# Editing a nanobody against a PRD domain-containing protein

The target is a PRD domain-containing protein from Erysipelotrichaceae.

Target sequence: MDRLELLLSSGLIAQDTCEKARKVDACLTERFGWSEKIEMFVTHYAMALERRQNEEVIEGLHEEAVAEIYKNPDFEICRLLLEELESLTASGLSATEEQFILIHLLNIVNENKNK

Starting nanobody, numbered sequentially rather than by an antibody scheme: QWQLVESGGGLVQAGGSLRLSCTASGFTLSDLFVGWYRQTAGNEREWVAFIWIDGGTMHADSVKGRFTISRDNAKNTVYLQMNSLKPEDTAVYYCAAINLYGGRSSGKFVYWGQGTPVTVSS

Structure prediction before any mutation:
């Protein structure tokens, strides 16, 4: 049983969220290849979608950390990728959720460069 | 009762080193995103470093090359190794654990420690 199935069967995400997260998984796996980092990101994304669906508000990153995200040379690639994922799932994330997703994407993109 | 406890702060001369620890009890850090922050006298709190649940890291430019965040999941602890310390690094250092799986029905989103003071003398 994979990670998304565990989340679904435990009731942490709805079926609709699971289906959207599967699309994210397929997109990122095609682009970067499967890895534990991709699996962990897909889990993060699924929970962010579920919180959005439930209208849950989370505390965002401190403004200095947000500034460091925007200064990162890979920010534009990650921003475009996030826009692609939001289009693919037909679901936007809140601004605070996007902050954490972007940090996670920056980590994935940086690891891929070091391969 | 979920707690984060920072330790390892103290007084050190410029150029010295300290290792801060952030140990969790009541929950497992390996499933969480962990950061170090600091607050200097008369200034706002600033971010220092993050470590992801998968081991990836990011450091603020002001500490890059000098500070290293790391994790030991067997000890349920995140570290901040601080080398080449400067008087400007004087601050109270806080860790925060961010539960990316958290929310309404699955626990708190953020857990904060109480802080550990670091003083770097010239």
């Amino acid at each position: 049983m994979d990670r998304l199935e565990l989340l679904l069967s435990s009731g942490l995400i709805a079926q609709d969220t699971c289906e959207k997260a599967r699309k994210v998984d397929a997109c990122l796996t095609e682009r970067f290849g499967w890895s534990e980092k991709i699996e962990m990101f897909v889990t993060h994304y699924a929970m962010a979608l579920e919180r959005r669906q439930n209208e849950e508000v989370i505390e965002g990153l401190h403004e200095e950390a947000v500034a460091e995200i925007y200064k990162n040379p890979d920010f534009e690639i990650c921003r475009l990728l996030l826009e692609e994922l939001e289009s693919l799932t037909a679901s936007g994330l809140s601004a605070t959720e996007e902050q954490f997703i972007l940090i996670h994407l920056l980590n994935i993109v940086n690891e891929n460069k070091n391969k | 009762q979920w707690q984060l406890v920072e330790s390892g702060g103290g007084l050190v001369q410029a150029g010295g080193s300290l290792r801060l620890s952030c140990t969790a009890s009541g929950f497992t850090l390996s499933d969480l995103f962990v950061g170090w922050y600091r607050q200097t006298a008369g200034n706002e709190r600033e971010w220092v470093a993050f470590i992801w649940i998968d081991g990836g890291t990011m450091h603020a430019d002001s500490v890059k090359g000098r500070f290293t965040i790391s994790r030991d999941n067997a000890k349920n602890t995140v570290y901040l190794q601080m080398n080449s310390l400067k008087p400007e690094d004087t601050a109270v250092y806080y860790c925060a654990a961010i539960n990316l799986y958290g929310g309404r029905s699955s626990g708190k989103f953020v857990y904060w420690g109480q802080g550990t003071p670091v003083t770097v003398s010239s």

All structures and binding changes described here are computed predictions, not measurements.

## CDR3 at positions 100 and 110

The first design changes binder Leu100 to Tyr, in CDR3, and is predicted to impair binding. The leucine rests against target His44 and Phe100, while its backbone hydrogen-bonds to target Arg51. With tyrosine, the nanobody cannot be placed reliably, so there are no new contacts to interpret. A long ring with a polar tip may fit poorly where the smaller leucine sits. The starting nanobody remains the template, the best design so far and the one on which the next edit is made.

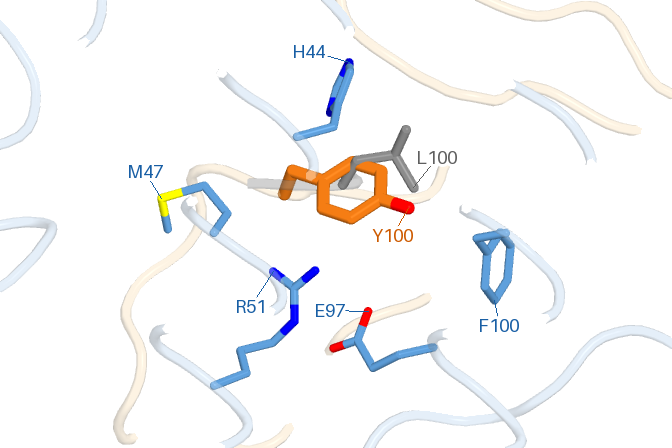
Binder Leu100 to Tyr, with the old side chain in gray, the new one in orange, and target His44, Met47, Arg51, Glu97 and Phe100 in blue. Each close-up shows one of several predicted models, with close polar atoms joined by dashes; the discussion ignores those that don't recur across predictions.

Further along CDR3, the next design changes Val110 to Tyr. The predicted effect is strongly positive. Valine only grazes target Glu59, whereas tyrosine lies against target Glu59 and Phe100 and hydrogen-bonds to the backbone of Glu59 and Gly60. Loops often leave backbone groups free to bond, and tyrosine appears to have both the reach and the hydroxyl to use them. This design becomes the template.

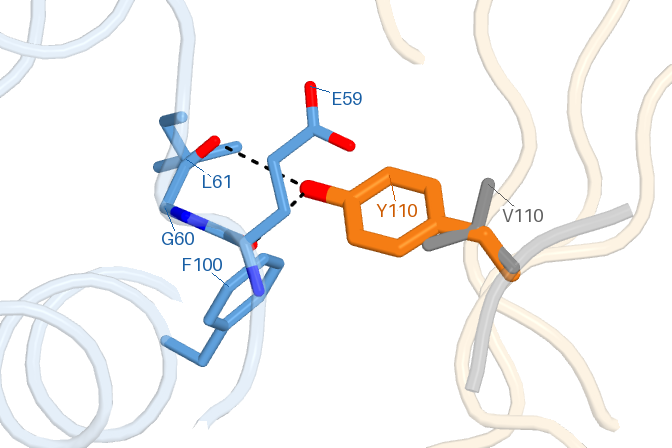
Binder Val110 to Tyr, beside target Glu59, Gly60, Leu61 and Phe100.

## CDR2 near target Lys37 and Met40

Changing binder Ile53 to Pro, in CDR2, is predicted to improve binding. Both residues touch target Met40, and the only addition elsewhere is a presumably unfavorable approach of binder Glu44 to target Glu63, so the contacts do not explain the gain. Proline restricts the backbone and may hold the loop in a useful shape. Pro53 joins Tyr110 in the template.

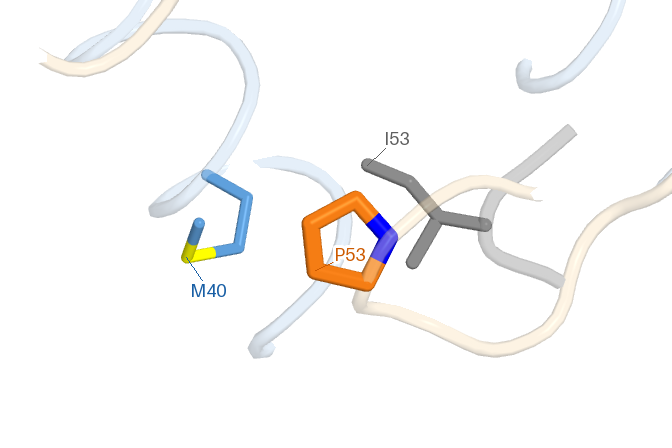
Binder Ile53 to Pro, next to target Met40.

The neighboring edit, Asp54 to Glu, has a strongly negative predicted effect. The binder's aspartate sits against target Lys37 and forms a salt bridge with it. Glutamate still touches that lysine, and also meets target Asn107 and hydrogen-bonds to target His104, but the salt bridge is gone. The extra methylene probably carries the charge out of position, showing that even a conservative edit can alter the geometry. The template keeps Asp54.

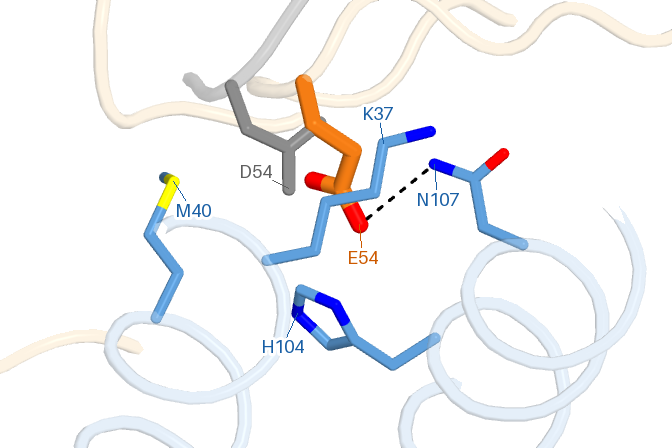
Binder Asp54 to Glu, among target Lys37, Met40, His104 and Asn107.

Another design changes Asp54 to Tyr and is predicted to impair binding. The ring lies against target Glu36 and Met40, giving up the salt bridge to target Lys37. Elsewhere, binder Phe33 gains contact with target Ile103, and binder Glu44 is no longer near target Glu63. These changes apparently do not make up for losing the lysine, and the edit is set aside.

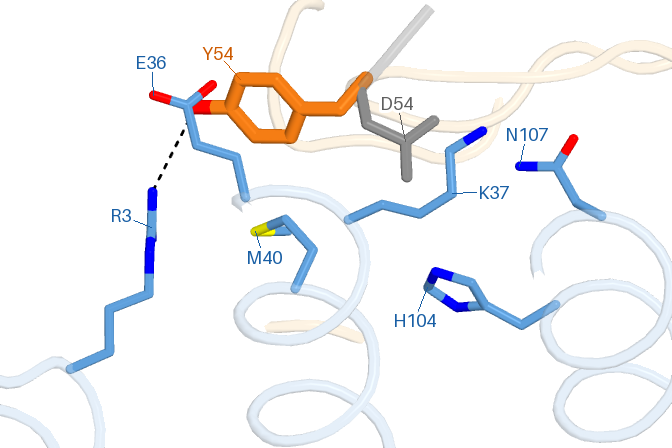
Binder Asp54 to Tyr, with target Arg3, Glu36, Lys37, Met40, His104 and Asn107.

## Aromatic residues in CDR3 and CDR1

Back in CDR3, changing Tyr110 to Leu is predicted to impair binding greatly. Leucine still touches target Glu59, but its side chain cannot hydrogen-bond to the backbone of Glu59 and Gly60. Binder Phe50 also loses contact with target Leu61 and Ala65. Together with the earlier valine, this suggests that an aliphatic side chain is not enough at this position. Tyr110 stays.

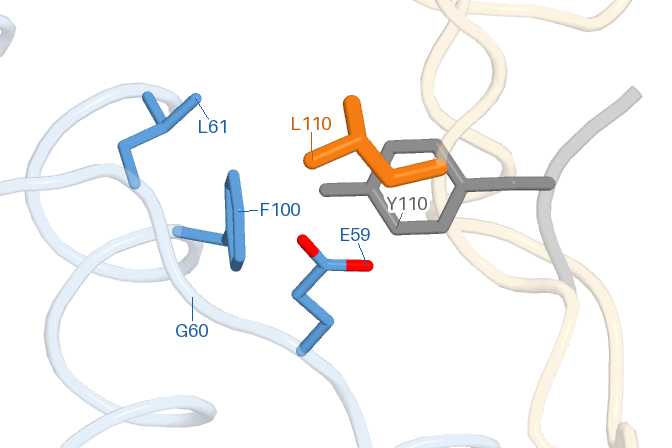
Binder Tyr110 to Leu, facing target Glu59, Gly60, Leu61 and Phe100.

In CDR1, the next design changes Phe33 to Asp, and the predicted effect is strongly negative. The binder's ring rests on target Phe100, whereas aspartate hydrogen-bonds to target His104. Binder Asp54 and Tyr101 gain hydrogen bonds to target Asn107 and His104, respectively, though Tyr101 leaves target Thr43. The added bonds probably cannot pay for removing a hydrophobic contact and drawing a charged group out of water. The template retains Phe33.

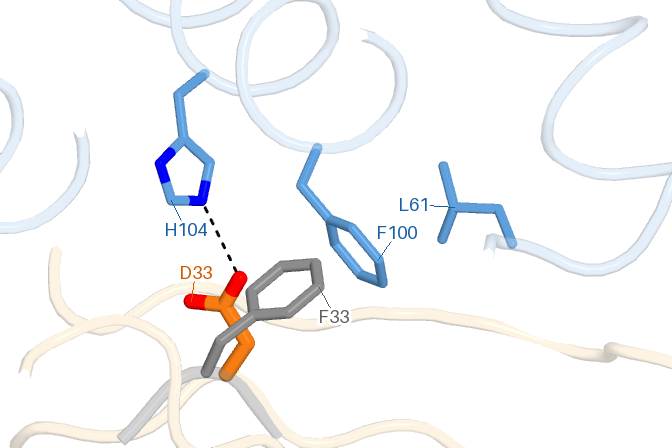
Binder Phe33 to Asp, near target Leu61, Phe100 and His104.

## The flanks of CDR2 and the CDR3 surface

Changing Thr57 to Ile, in CDR2, is predicted to impair binding. Threonine only brushes target Asn107, and isoleucine finds no consistent partner. Binder Phe33 gains contacts with target His44, Ile103 and His104, but binder Phe50 loses target Ile103 and binder Asp54 loses its salt bridge to target Lys37. The cost may therefore be indirect, arising from how CDR2 sits. The edit is not kept.

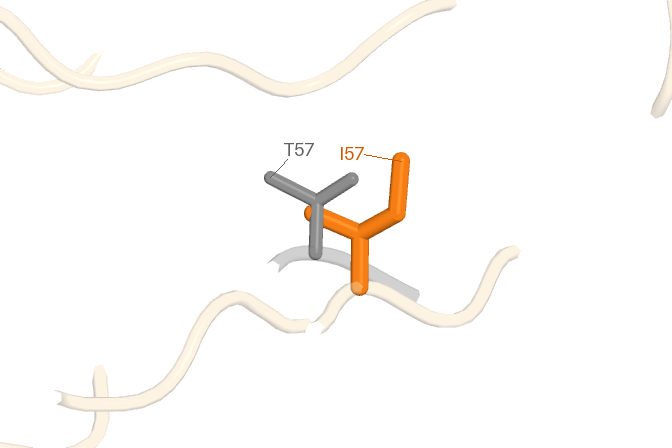
Binder Thr57 to Ile, with no target residue near enough to be drawn.

The next design combines His59 to Ser in CDR2 with Ile98 to Val and Tyr110 to Leu in CDR3. Its predicted effect is strongly negative. Binder position 59 loses a faint contact with target Glu68, Val98 keeps the contact with target Phe100, and Leu110 again lacks tyrosine's hydrogen bonds. Binder Phe33 and Met58 also part from target Phe100 and Ile103, respectively. Tyr110 to Leu is very costly alone and could account for the result, leaving the other edits unresolved. The template is unchanged.

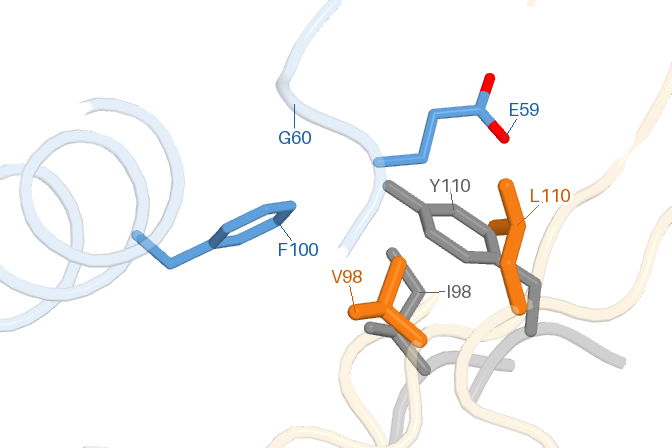
Binder Tyr110 to Leu and Ile98 to Val, with target Glu59, Gly60 and Phe100.

Gly56 to Arg in CDR2, together with Phe109 to Leu and Tyr110 to His in CDR3, is predicted to impair binding severely. In the template, Gly56 skims target Lys37 and Asn107, Phe109 lies against target Ile58 and Phe100, and Tyr110 bonds to the target's loop backbone. The variant has no dependable placement on the target. Shrinking both CDR3 rings may weaken that patch, but the arginine could also be responsible. None of these edits carries forward.

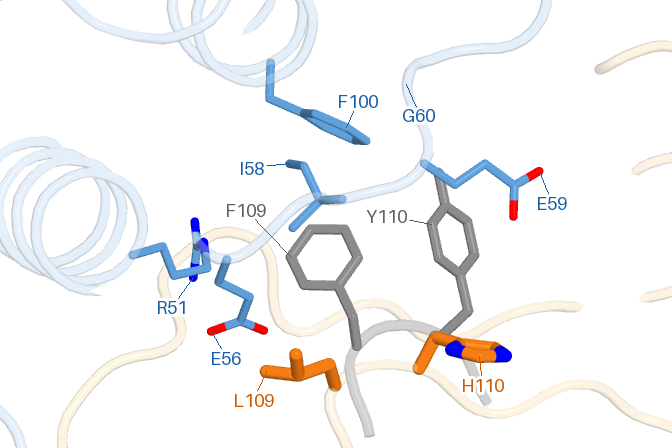
Binder Tyr110 to His and Phe109 to Leu, laid onto the template's pose, with target Arg51, Glu56, Ile58, Glu59, Gly60 and Phe100.

Within CDR3, a design changes Ile98 to Arg, Leu100 to Phe and Gly102 to Leu. The predicted effect is large and negative. Binder Arg98 keeps the contact with target Phe100 and reaches target Glu59, bonding to its backbone. The new phenylalanine keeps leucine's partners and adds target Ile58 and a backbone hydrogen bond to target Arg51. Leu102 loses glycine's light touch on target Leu12 and Met47.

Further away, binder Asp31 gains a salt bridge to target Arg3, but Pro53 leaves target Met40 and Asp54 loses its bridge to target Lys37. Added bulk in CDR3 may unseat CDR2, although no single edit can be blamed. The template stands.

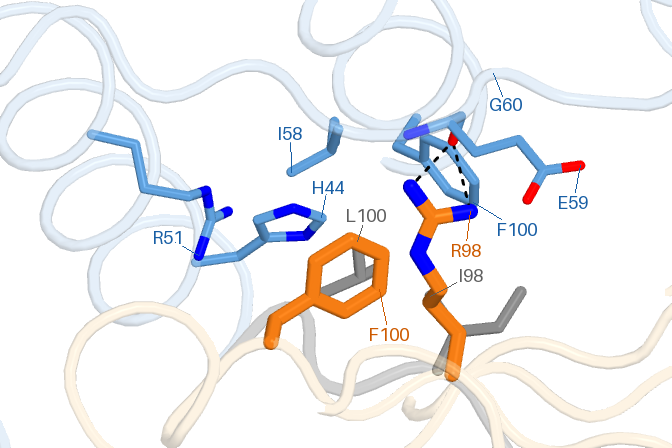
Binder Leu100 to Phe and Ile98 to Arg, among target His44, Arg51, Ile58, Glu59, Gly60 and Phe100.

For Phe50 to Trp and His59 to Tyr in CDR2, combined with Phe109 to Ile in CDR3, the predicted effect is about neutral. Trp50 keeps target Ala65 and Ile103 while trading target Leu61 for Glu68, and Tyr59 has no lasting partner. Ile109 touches target Glu59 in place of Ile58 and Phe100. The whole nanobody shifts, bringing its framework Tyr37 against target His62 and Glu64. Gains and losses seem to balance, and the template is not replaced.

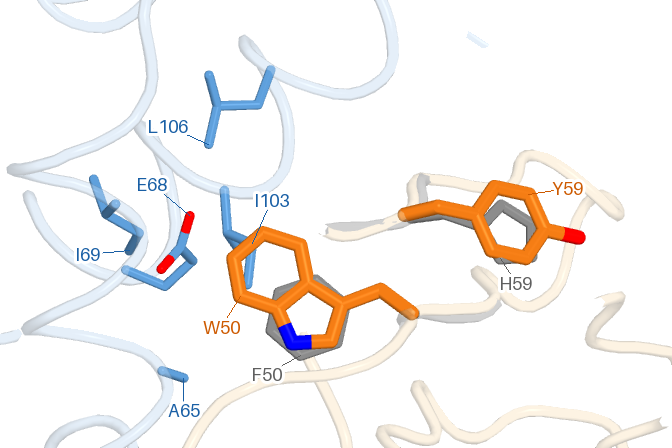
Binder Phe50 to Trp and His59 to Tyr, with the old binder laid onto the new pose beside target Ala65, Glu68, Ile69, Ile103 and Leu106.

Combining Gly56 to Thr in CDR2 with Ile98 to Ala and Leu100 to Tyr in CDR3 is predicted to impair binding greatly. The template's Ile98 and Leu100 both lean on target Phe100, but the variant's position is too uncertain to show what replaces those contacts. Leu100 to Tyr causes the same uncertainty alone. Trimming Ile98 or replacing the flexible glycine may add to the cost. The edits are dropped.

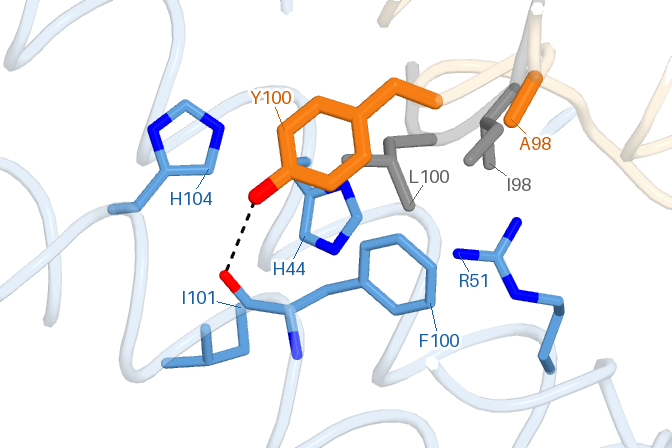
Binder Leu100 to Tyr and Ile98 to Ala, with target His44, Arg51, Phe100, Ile101 and His104.

## CDR2 and CDR3 around target Met40 and His44

The next design changes Phe50 to Ile and Asp54 to Phe in CDR2, and Leu100 to Ile in CDR3. It is predicted to improve binding. Ile50 gives up target Ala65 and Ile103 and only just reaches target Leu61. Phe54 forgoes the salt bridge but spreads over target Glu36, Lys37 and Met40. Ile100 keeps target His44, leaves target Phe100 and bonds through its backbone to target Arg51.

Elsewhere, binder Asp31 gains a salt bridge to target Arg3 and contact with target Met40, while binder Glu44 and Glu46 no longer sit near the like charges of target Glu63 and Glu64. Phe54 may benefit from the nonpolar stems of its charged partners, since it keeps the lysine contact that tyrosine loses. Still, the credit belongs to the edits as a group, and all enter the template.

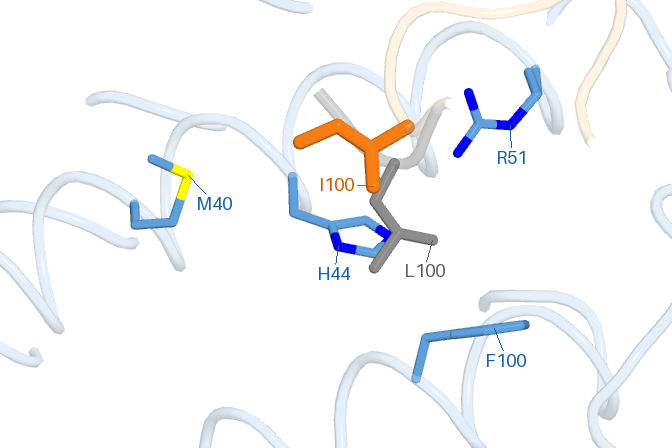
Binder Leu100 to Ile, beside target Met40, His44, Arg51 and Phe100.

Changing Phe54 to Asp, His59 to Tyr and Ile100 to Leu has a negative predicted effect. Binder Asp54 touches target Lys37 and hydrogen-bonds to target His104 and Asn107, but leaves Glu36 and Met40. Leu100 exchanges target His44 for Ile58 and Phe100, and Tyr59, like histidine, scarcely meets target Glu68. Binder Asp31 and Pro53 also lose target Met40, and Tyr101 loses target Leu7. Covering the methionine may matter more than the added hydrogen bonds, though no edit is isolated. The template stays as it is.

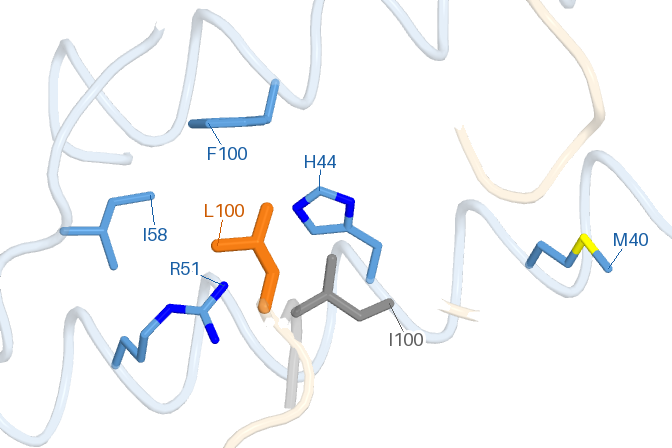
Binder Ile100 to Leu, with target Met40, His44, Arg51, Ile58 and Phe100.

In CDR2, changing Pro53 to Leu is predicted to impair binding. Leucine touches target Met40 just as proline does, so the contacts again give no explanation. Proline now outperforms both isoleucine and leucine, which fits a role in shaping the loop, and it is retained.

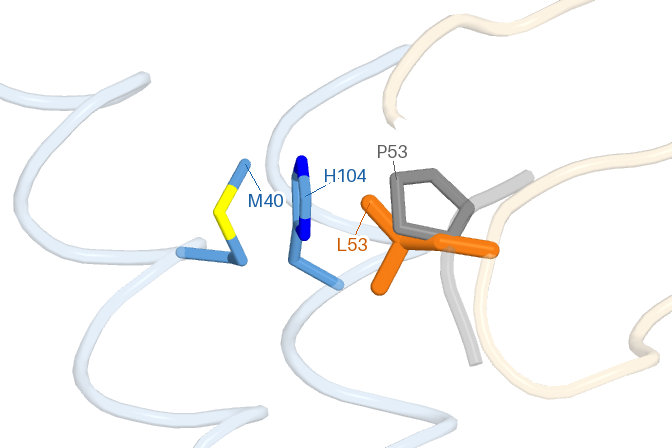
Binder Pro53 to Leu, near target Met40 and His104.

## The whole interface

The best design overall carries Phe50 to Ile, Ile53 to Pro, Asp54 to Phe, Leu100 to Ile and Val110 to Tyr. Its interface is modelled with confidence, and its predicted binding is far better than that of the start.

Final sequence: QWQLVESGGGLVQAGGSLRLSCTASGFTLSDLFVGWYRQTAGNEREWVAIIWPFGGTMHADSVKGRFTISRDNAKNTVYLQMNSLKPEDTAVYYCAAINIYGGRSSGKFYYWGQGTPVTVSS

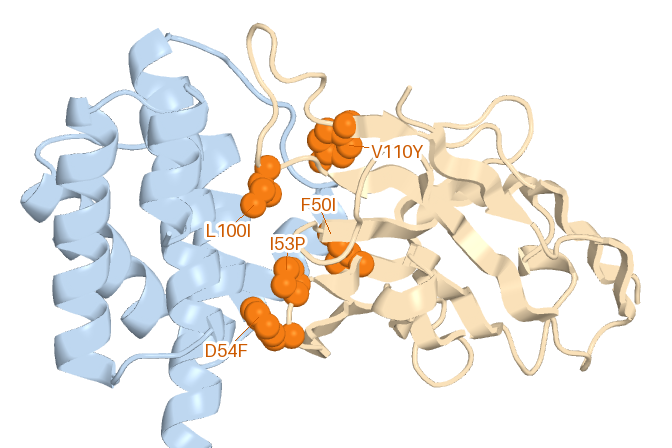
The whole final complex, with the target in pale blue, the binder in pale orange and the side chains that differ from the start as orange spheres.

The predictions most clearly favor tyrosine at binder position 110, bonding to the backbone of target Glu59 and Gly60. They also favor hydrophobic cover for target Phe100 and His44, supplied by binder Phe33, Ile98, Phe109 and a branched aliphatic residue at 100. In CDR2, they prefer proline at 53 against target Met40. Phe54 beside it is favored in combination with Ile50 and Ile100, but is untested alone. Around these contacts, the CDR3 backbone bonds to target Arg51, and binder Asp31 and Arg104 pair with target Arg3 and Glu56, respectively.

The predictions argue against an aliphatic residue at binder position 110, aspartate at 33, tyrosine at 100, glutamate or tyrosine at 54, and isoleucine at 57. They also disfavor the bulkier combination tried at 98, 100 and 102. New hydrogen bonds appear to help when they add to the existing hydrophobic contacts, and seem a poor trade when they displace them.